The target is a hydrogenase maturation factor from Caballeronia, possibly one domain of it; proteins of this kind help hydrogenase enzymes reach their working form. The site pairs a greasy patch with a charged edge. Val38, Ile40, Val52 and Leu54 line it from the strands, and Ala75, Ile79 and Val83 from a helix. That helix also carries Arg78 and Asp82, while two loops, around Ile48 to Ser50 and Thr55 to Phe57, form the rim.

Target sequence: MKRTYAYRGFSIVVETDAAIESSRKTTVGSTDGYFAIVQIATLEGEPITSPVRLTAFGERPFATEADTLMAGHSAGQRIIEDVLNADRDGQSDARK

The binder is a 64-residue minibinder with three helices. Helix 2 lies over the greasy patch, with Leu33 near its center, and helix 3 runs beside the target's charged helix.

Starting binder sequence: SIEEEIKAAKKRIKELAKKAPEYQGKYNAIIQLALALLSPEETYKVLAKAVKELEEIVKEKENQ

Structure prediction before any mutation:
């Protein structure tokens, strides 16, 4: 599965990659979970970063696709906010 | 060294996230993405902010 999220003038592209081992894919469940592949791009789709493969704790896959997408999306937002938009940080406060 | 500070922040994030398990995936992803894409100085900046955020989250959970 692949989702694209707009955030502060960037696109965060998150792809889920099923963790499948041949010895384990015939047991309980269809997959052992998911890895996230995250890339930050312009809104026009031009890559800014290389794609990065992310795991859950202990190099384990994430349990669900939803967790995988949320983790990748949140991480991308953080990089954009703290590094790519650091010069504009004073405008990030939403009126509260 | 900056590398040792990064390892300490990473460890602290993982310890804090044990108290707020719903946040483990988010903060592990932040650590990994920062390490892969950023300089050591930028990585530490990101992780130090994450520590402060998790401390607030854990503090709020302990008040409930």
């Amino acid at each position: 599965m692949k989702r694209t999220y707009a955030y502060r003038g960037f696109s965060i592209v998150v792809e889920t990659d099923a963790a499948i081992e041949s010895s384990r894919k015939t047991t309980v469940g269809s997959t052992d979970g998911y890895f996230a592949i995250v890339q930050i791009a312009t809104l026009e789709g031009e890559p800014i970063t290389s794609p990065v493969r992310l795991t859950a704790f202990g190099e384990r896959p994430f349990a669900t696709e939803a967790d995988t997408l949320m983790a990748g999306h949140s991480a991308g937002q953080r990089i954009i906010e703290d590094v790519l938009n650091a010069d504009r940080d004073g405008q990030s406060d939403a009126r509260k | 060294s900056i590398e040792e500070e990064i390892k300490a922040a990473k460890k602290r994030i993982k310890e804090l996230a044990k108290k707020a398990p719903e946040y483990q995936g988010k903060y592990n992803a932040i650590i990994q993405l920062a390490l892969a894409l950023l300089s050591p100085e930028e990585t530490y900046k990101v992780l130090a902010k994450a520590v402060k955020e998790l401390e607030e989250i854990v503090k709020e959970k302990e008040n409930q």

Structures and outcomes here are both computed, not measured in a laboratory. Each step tests one or two replacements on the parent, the best design so far.

## Step 1: Glu42 to Ile, Val46 to Ser

Both residues sit on the binder's helix 3. In the parent, Glu42 rests against target Val83, an awkward neighbor for a charge, and Val46 only grazes Arg78, Asp82 and Val83.

The binder bearing both replacements is predicted to stick to the target better than the parent, so both are carried forward. Ile42 now lies against Asp82 and Ala86, while Ser46 hydrogen-bonds to Asp82 and, through its backbone, to Arg78. A small polar group probably suits this charged edge, though the two contributions are not separated.

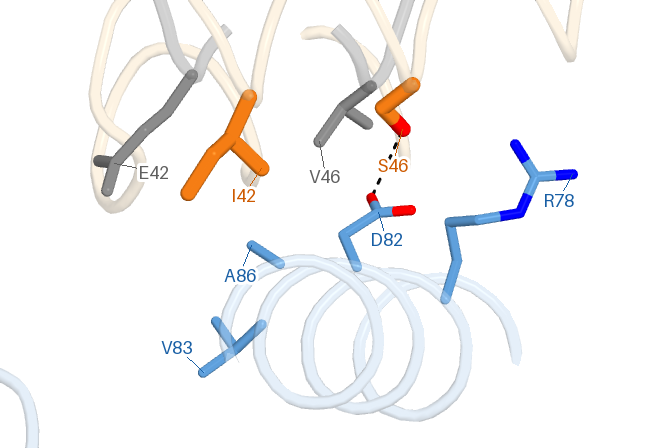
Glu42 to Ile and Val46 to Ser, with target residues Arg78, Asp82, Val83 and Ala86; the old side chains are gray, the new ones orange and the target's residues blue. These views use one predicted model apiece and draw its polar contacts as dashes; the text goes by what most predictions agree on, which may be fewer bonds.

## Step 2: Ala17 to Ile, Glu53 to Gln

Ala17, on helix 1, touches target Phe57. Glu53, on helix 3, forms a salt bridge with target Arg78.

With the parent as the baseline, this pair is predicted to lower affinity for the target by a large margin, and the parent stays. The model settles on no reliable placement, so there are no new contacts to read. Gln53 is uncharged and cannot keep the salt bridge, which may be part of the cost.

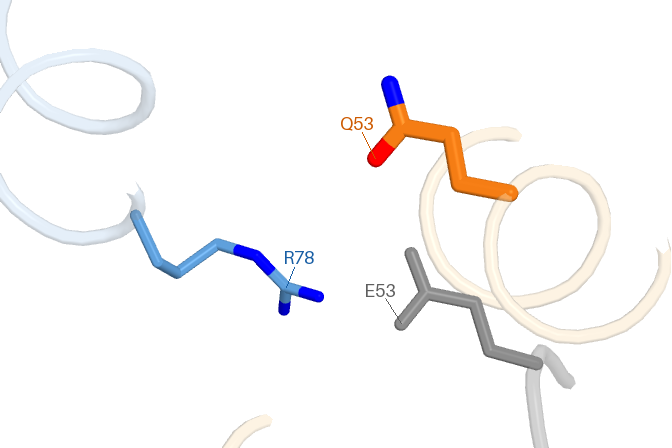
Glu53 to Gln, laid onto the earlier design's pose, with target residue Arg78.

## Step 3: Leu33 to Gln, Leu38 to Pro

Leu33 is the helix 2 residue buried among target Val38, Val52, Leu54, Ala75 and Ile79. Leu38, in the loop after that helix, leans on Ile79.

Following these replacements, the target is expected to be bound far worse than by the parent, which is kept. The binding pose is lost in the model. A polar Gln is likely a poor match for so greasy a pocket, but the Pro came with it and the blame cannot be divided.

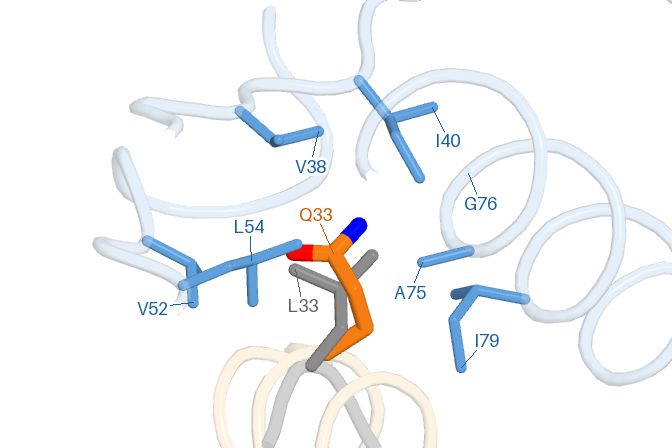
Leu33 to Gln, with target residues Val38, Ile40, Val52, Leu54, Ala75, Gly76 and Ile79.

## Step 4: Ala29 to Gln

Ala29 sits on helix 2, its small side chain against target Ala71.

The mutant is classed, by prediction, as strongly affinity-reducing, and the parent stands. No dependable pose emerges. Gln is much larger than Ala, so a lack of room beside Ala71 is a plausible reason.

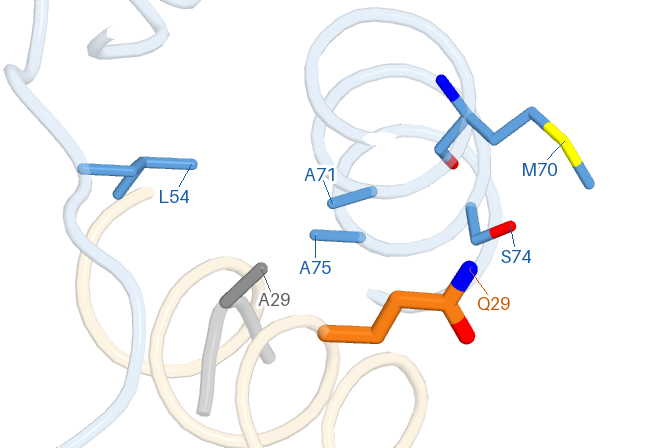
Ala29 to Gln, laid onto the earlier design's pose, with target residues Leu54, Met70, Ala71, Ser74 and Ala75.

## Step 5: Ala34 to Pro, Lys45 to Tyr

Ala34, on helix 2, has only a glancing contact with target Ile79. Lys45, on helix 3, forms a salt bridge with target Asp89.

The predicted binding verdict is strongly unfavorable, so neither replacement is kept. The model no longer places the binder with confidence. Pro tends to disrupt a helix, and Tyr lacks the positive charge that Asp89 was paired with; either could contribute.

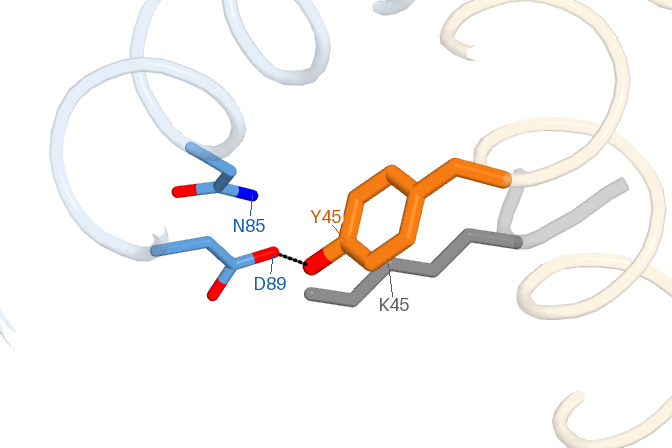
Lys45 to Tyr, with target residues Asn85 and Asp89.

## Step 6: Gln32 to Asn

Gln32, on helix 2, lies against target Leu54 and Thr55, and its side chain hydrogen-bonds to both the backbone and the side chain of Thr55.

With Asn32 installed, the binder is predicted to prove far inferior, and the parent remains. Asn32 makes only a faint contact with Val52, and all the contacts with Leu54 and Thr55 are gone. Asn carries the same amide on a shorter side chain, so it probably falls short.

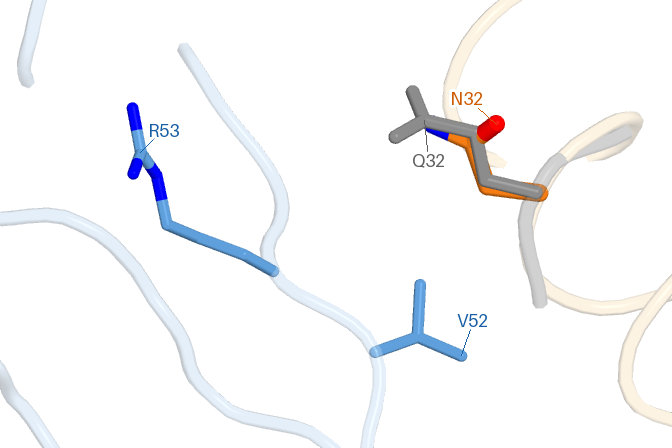
Gln32 to Asn, with the old binder laid onto the new pose and target residues Val52 and Arg53.

## Step 7: Ala34 to Leu, Glu53 to Ser

Ala34 again has its slight contact with target Ile79, and Glu53 its salt bridge with target Arg78.

The binder bearing this pair is predicted to stick to the target far worse than the parent, which is retained. There is no trustworthy pose. Ser53 gives up the negative charge facing Arg78, and Leu34 adds bulk at a tight spot; the step cannot say which matters more.

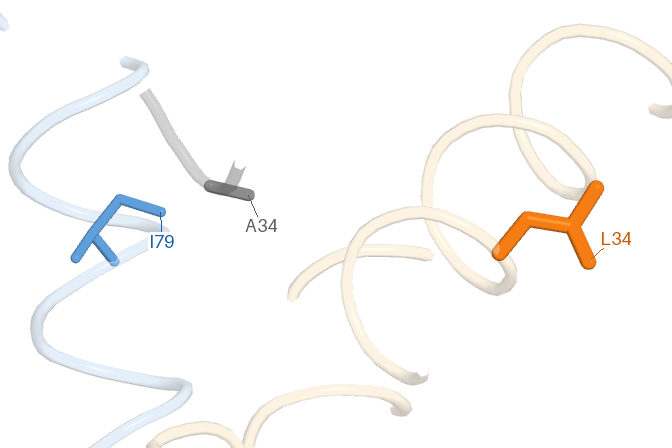
Ala34 to Leu, laid onto the earlier design's pose, with target residue Ile79.

## Step 8: Ala34 to Glu

This replacement puts a charged side chain at the same helix 2 position, where Ala34 lightly meets target Ile79.

With the parent as the baseline, Glu34 is predicted to lower affinity greatly, and it is not kept. The new side chain does rest against Ile79, but its negative charge comes close to that of Asp82. Repulsion between the two is a likely reason.

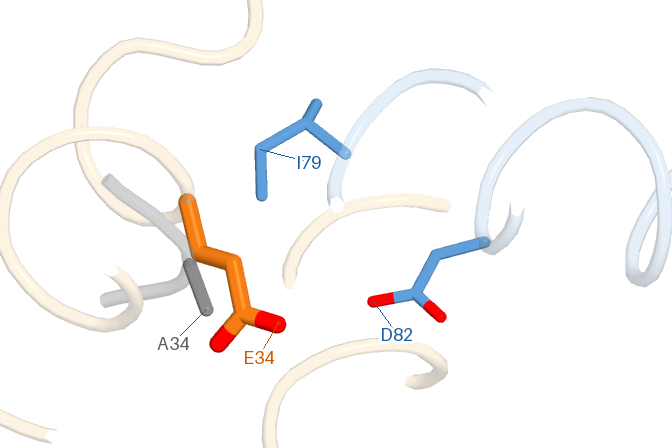
Ala34 to Glu, with target residues Ile79 and Asp82.

## Step 9: Tyr27 to Ser, Leu33 to Asp

Tyr27, on helix 2, brushes target Arg78. Leu33 fills the pocket formed by target Val38, Val52, Leu54, Ala75 and Ile79.

Following these replacements, the target is predicted to be bound far worse than by the parent, which carries on unchanged. The modelled pose falls apart. Burying a charged Asp among greasy residues is probably costly, though the loss of Tyr27 may add to it.

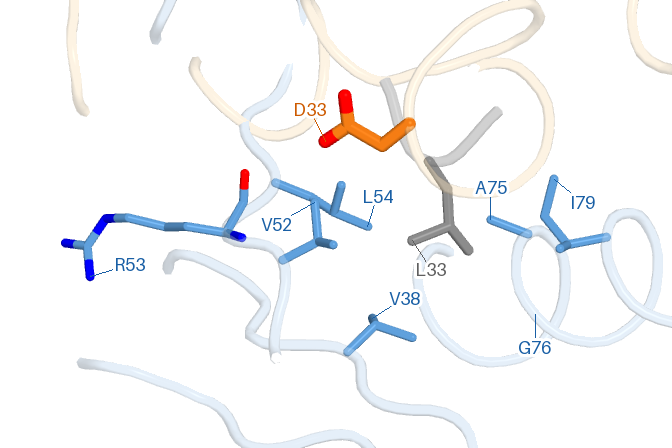
Leu33 to Asp, laid onto the earlier design's pose, with target residues Val38, Val52, Arg53, Leu54, Ala75, Gly76 and Ile79.

## Step 10: Leu38 to Phe

Leu38, in the loop between helices 2 and 3, leans on target Ile79.

The mutant is classed as affinity-reducing in the prediction, by a plain rather than a large margin, and Leu38 stays. Phe38 reaches more of the target, touching Ile79, Asp82 and Val83, yet Ile42 loses Asp82 and Ala86. The larger ring may be crowding its neighbor.

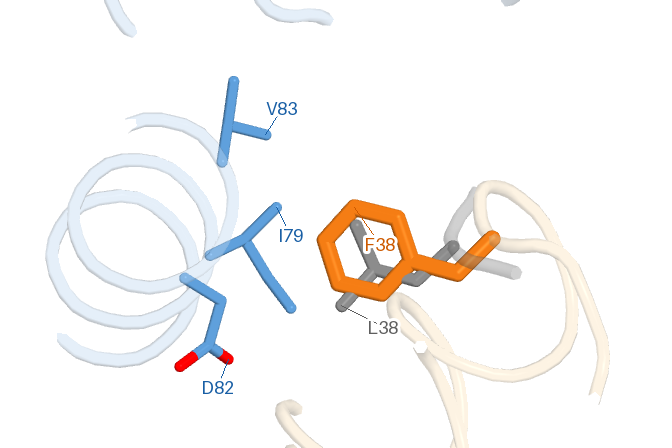
Leu38 to Phe, with target residues Ile79, Asp82 and Val83.

## Step 11: Gly25 to Glu

Gly25 is near the start of helix 2. Having no side chain, it makes only slight contact with target Phe62 and Ala71.

The predicted binding verdict is strongly favorable, and Glu25 joins the parent. It lies against Ala56 and Phe57 and hydrogen-bonds to the backbone of Phe57. Some older contacts disappear, including Lys14 with Phe57 and Ala29 with Ala71. A longer, polar side chain that can hold the loop seems to more than repay them.

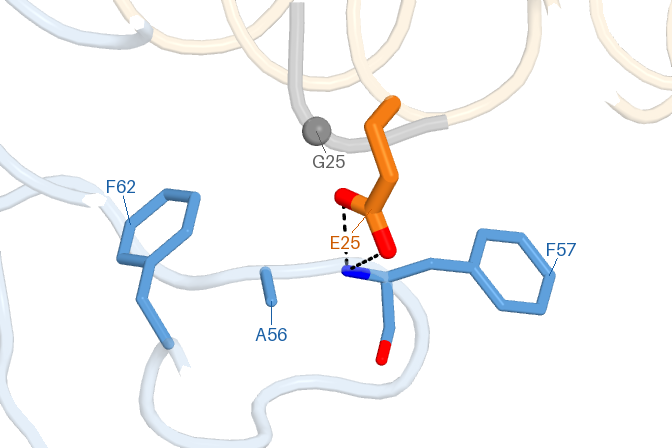
Gly25 to Glu, with target residues Ala56, Phe57 and Phe62.

## Step 12: Ile30 to Ala, Leu33 to Phe

Ile30, on helix 2, covers target Arg78. Leu33 keeps its place among target Val38, Val52, Leu54, Ala75 and Ile79.

With both installed, the binder is predicted to prove far inferior, so the parent holds. Phe33 still fills the pocket, gaining Ile40 and Gly76 but losing Leu54. Ala30 hardly reaches Arg78, and Lys49 leaves it too. The smaller Ala probably gives up useful cover, but the two effects are not separated.

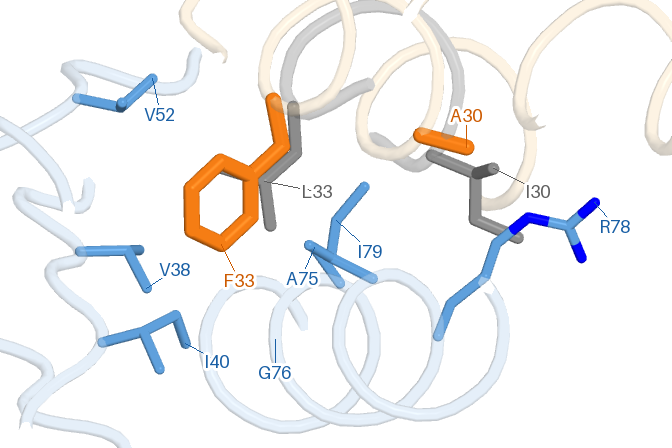
Leu33 to Phe and Ile30 to Ala, with target residues Val38, Ile40, Val52, Ala75, Gly76, Arg78 and Ile79.

## Step 13: Asn28 to Asp, Leu37 to Ile

Asn28, on helix 2, touches target Phe57 and hydrogen-bonds to the backbone of Thr55. Leu37, in the following loop, sits against target Thr49 and Val52.

The binder bearing this pair is predicted to stick to the target far worse than the parent, which is kept. Ile37 holds the same two contacts. Asp28 makes only weak contact with Thr55 through Gly58, its hydrogen bond is gone, and so is Glu25's to Phe57. The contacts therefore point toward Asp28, without proving it.

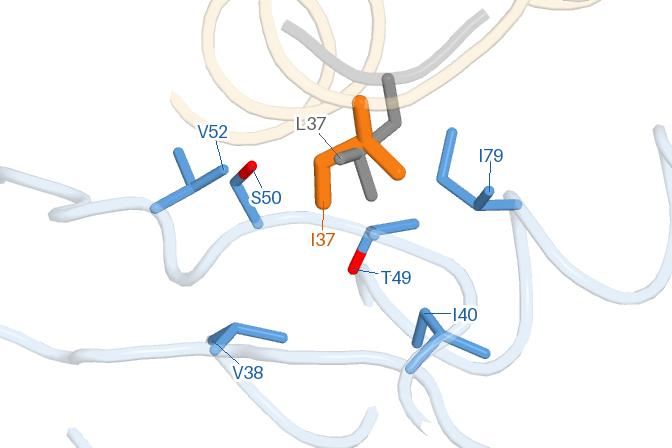
Leu37 to Ile, with target residues Val38, Ile40, Thr49, Ser50, Val52 and Ile79.

## Step 14: Asn28 to Phe

Asn28 is tested alone here, with the same hydrogen bond to Thr55 and contact with Phe57 at stake.

With the parent as the baseline, Phe28 is predicted to keep affinity about level, so Asn28 remains. The ring lies against Ala56 and Phe57 but forms no hydrogen bond. Greasy, aromatic contact may roughly make up for the lost polar one.

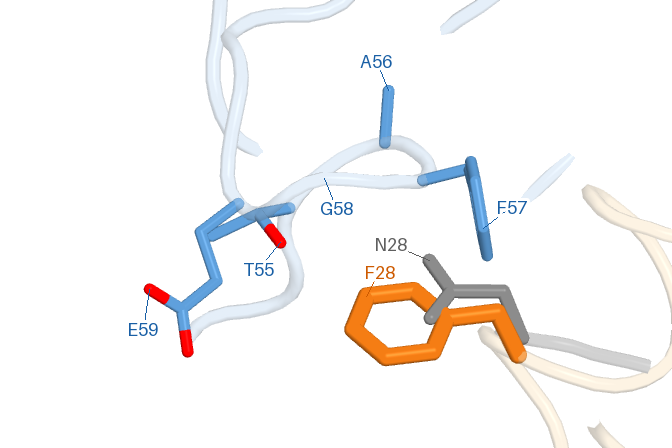
Asn28 to Phe, with target residues Thr55, Ala56, Phe57, Gly58 and Glu59.

## Step 15: Gln24 to Gly, Glu25 to Tyr

These neighbors open helix 2. Gln24 rests on target Phe57, and Glu25 holds Ala56 and Phe57, including the backbone hydrogen bond.

Following the two replacements, the target is predicted to be bound far worse than by the parent, which stays in place. No firm pose is found. Gly24 has no side chain to cover Phe57, a probable loss, but Tyr25's share is unknown.

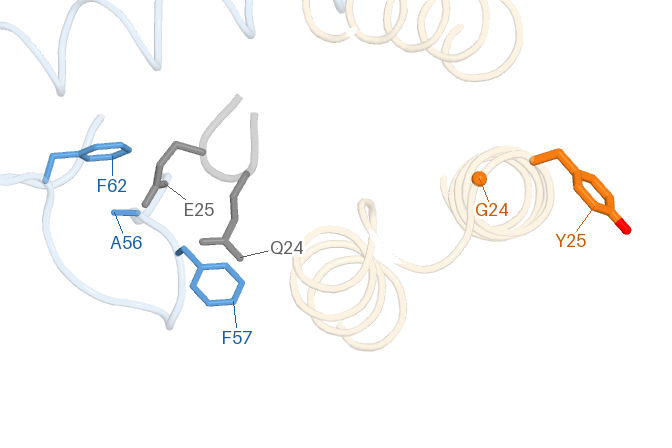
Glu25 to Tyr and Gln24 to Gly, laid onto the earlier design's pose, with target residues Ala56, Phe57 and Phe62.

## Step 16: Ile30 to Lys

Ile30 lies over target Arg78 from helix 2.

The mutant is classed by the prediction as strongly affinity-reducing, and Ile30 stays. Lys30 gains a salt bridge with Asp82 but also brings its positive charge close to that of Arg78. Lys49 loses its contact with Arg78, and Ile42 its contact with Ala86. Repulsion from Arg78 probably outweighs the new salt bridge.

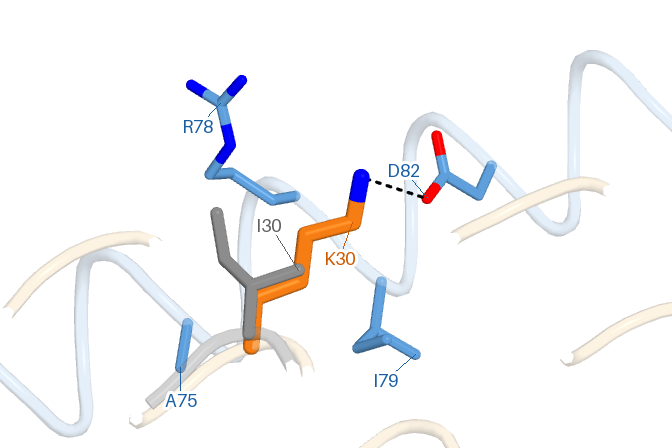
Ile30 to Lys, with target residues Ala75, Arg78, Ile79 and Asp82.

## Step 17: Ala17 to Leu, Ala36 to Gly

Ala17, on helix 1, has no steady contact with the target in this parent. Ala36, at the end of helix 2, touches target Val52.

The predicted binding verdict is favorable, and both replacements are carried forward. Leu17 still has no steady target contact. Gly36 hydrogen-bonds through its backbone to Ser50, Leu38's backbone bonds to that of Ile48, and Leu33 reaches Ile40. The smaller Gly may allow a closer approach, but Leu17's part remains open.

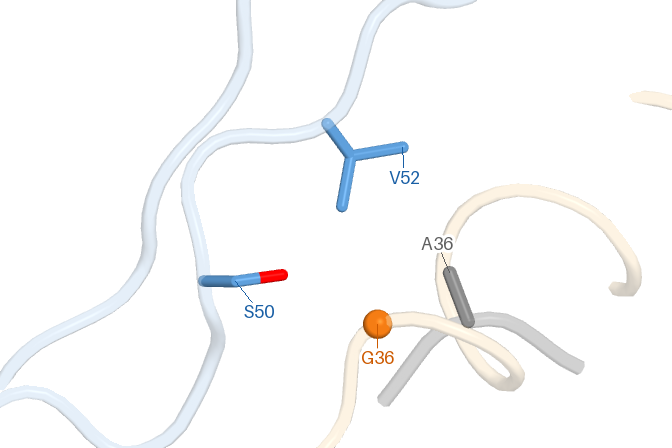
Ala36 to Gly, with target residues Ser50 and Val52.

## Step 18: Gln24 to Glu, Leu33 to Ile

Gln24 rests on target Phe57, while Leu33 now touches target Val38, Ile40, Val52, Ala75 and Ile79.

With both installed, the binder is predicted to prove inferior, by a plain margin, and the parent is unchanged. Glu24 keeps Phe57. Ile33 keeps Val38, Ala75 and Ile79 but loses Ile40 and Val52, and Lys45 loses Ala86. The differently shaped Ile seems to fill the pocket less fully, though Glu24 is not cleared.

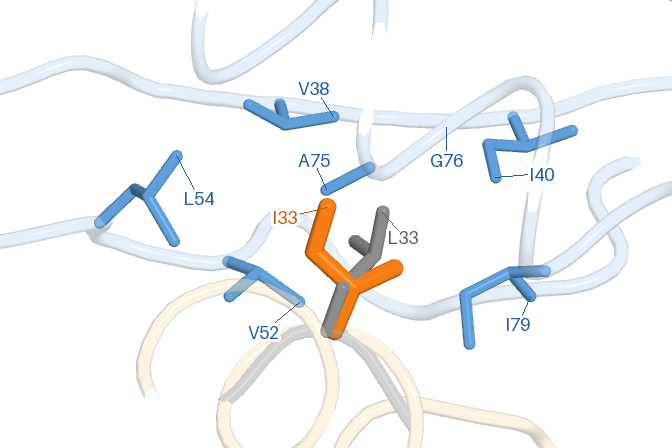
Leu33 to Ile, with target residues Val38, Ile40, Val52, Leu54, Ala75, Gly76 and Ile79.

## Step 19: Glu25 to Lys

Glu25 touches target Ala56 and Phe57 and hydrogen-bonds to the backbone of Phe57.

The binder bearing Lys25 is predicted to stick to the target worse than the parent, again by a plain margin, so Glu25 stays. The reversed charge finds a salt bridge with Asp67, but the contacts with Ala56 and Phe57 are gone. The trade apparently does not pay.

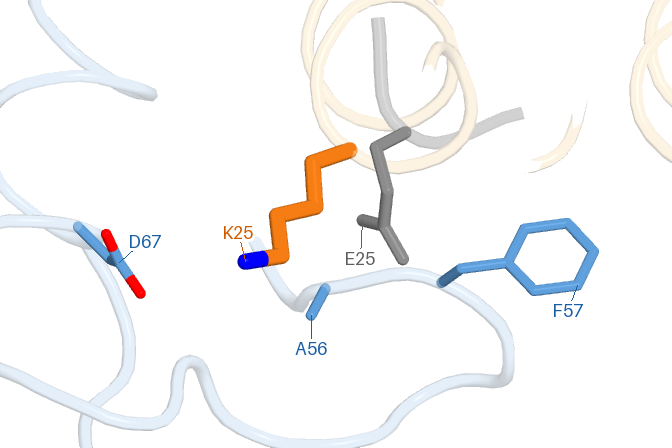
Glu25 to Lys, with target residues Ala56, Phe57 and Asp67.

## What this target wants from a binder

The best design overall is the parent left standing after step 17. It carries Leu17, Glu25, Gly36, Ile42 and Ser46, and is predicted to bind far better than the start.

Final binder sequence: SIEEEIKAAKKRIKELLKKAPEYQEKYNAIIQLALGLLSPEITYKSLAKAVKELEEIVKEKENQ

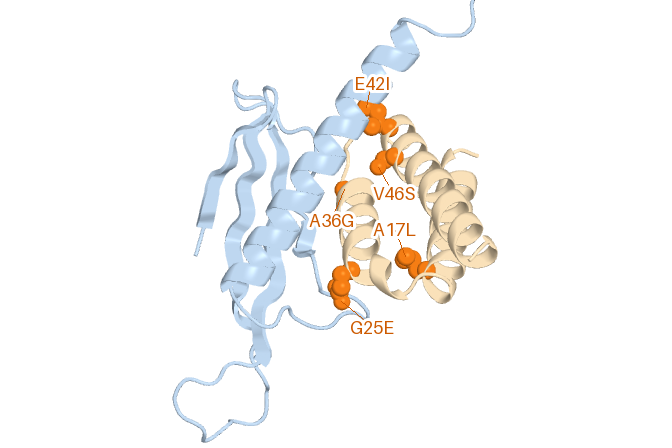
The whole final complex, with the target in pale blue, the binder in pale orange and the side chains that differ from the start as orange spheres.

The predictions favor a greasy center. Position 33 wants Leu: Gln, Asp, Phe and Ile all appear in worse designs, though always beside a second replacement. Position 30 wants a greasy side chain over Arg78, since Lys alone is costly. Position 34 is best left as Ala; Glu fails alone, and Pro and Leu fail in company.

At the loop rim, Gln32 needs its full length to hold Thr55. Glu25 has the clearest support, because Gly and Lys both do worse in single replacements. Position 28 accepts Asn or Phe about equally, while Asp is doubtful. Small residues suit positions 29 and 36, though the gain with Gly36 is shared with Leu17.

Along the charged edge, Ile42 and Ser46 are favored as a pair. Glu53 facing Arg78 looks worth keeping, although it was never tested alone. What to avoid is polarity in the greasy pocket, bulk where the helix sits close, and a charge placed beside its like, whether Arg78 or Asp82.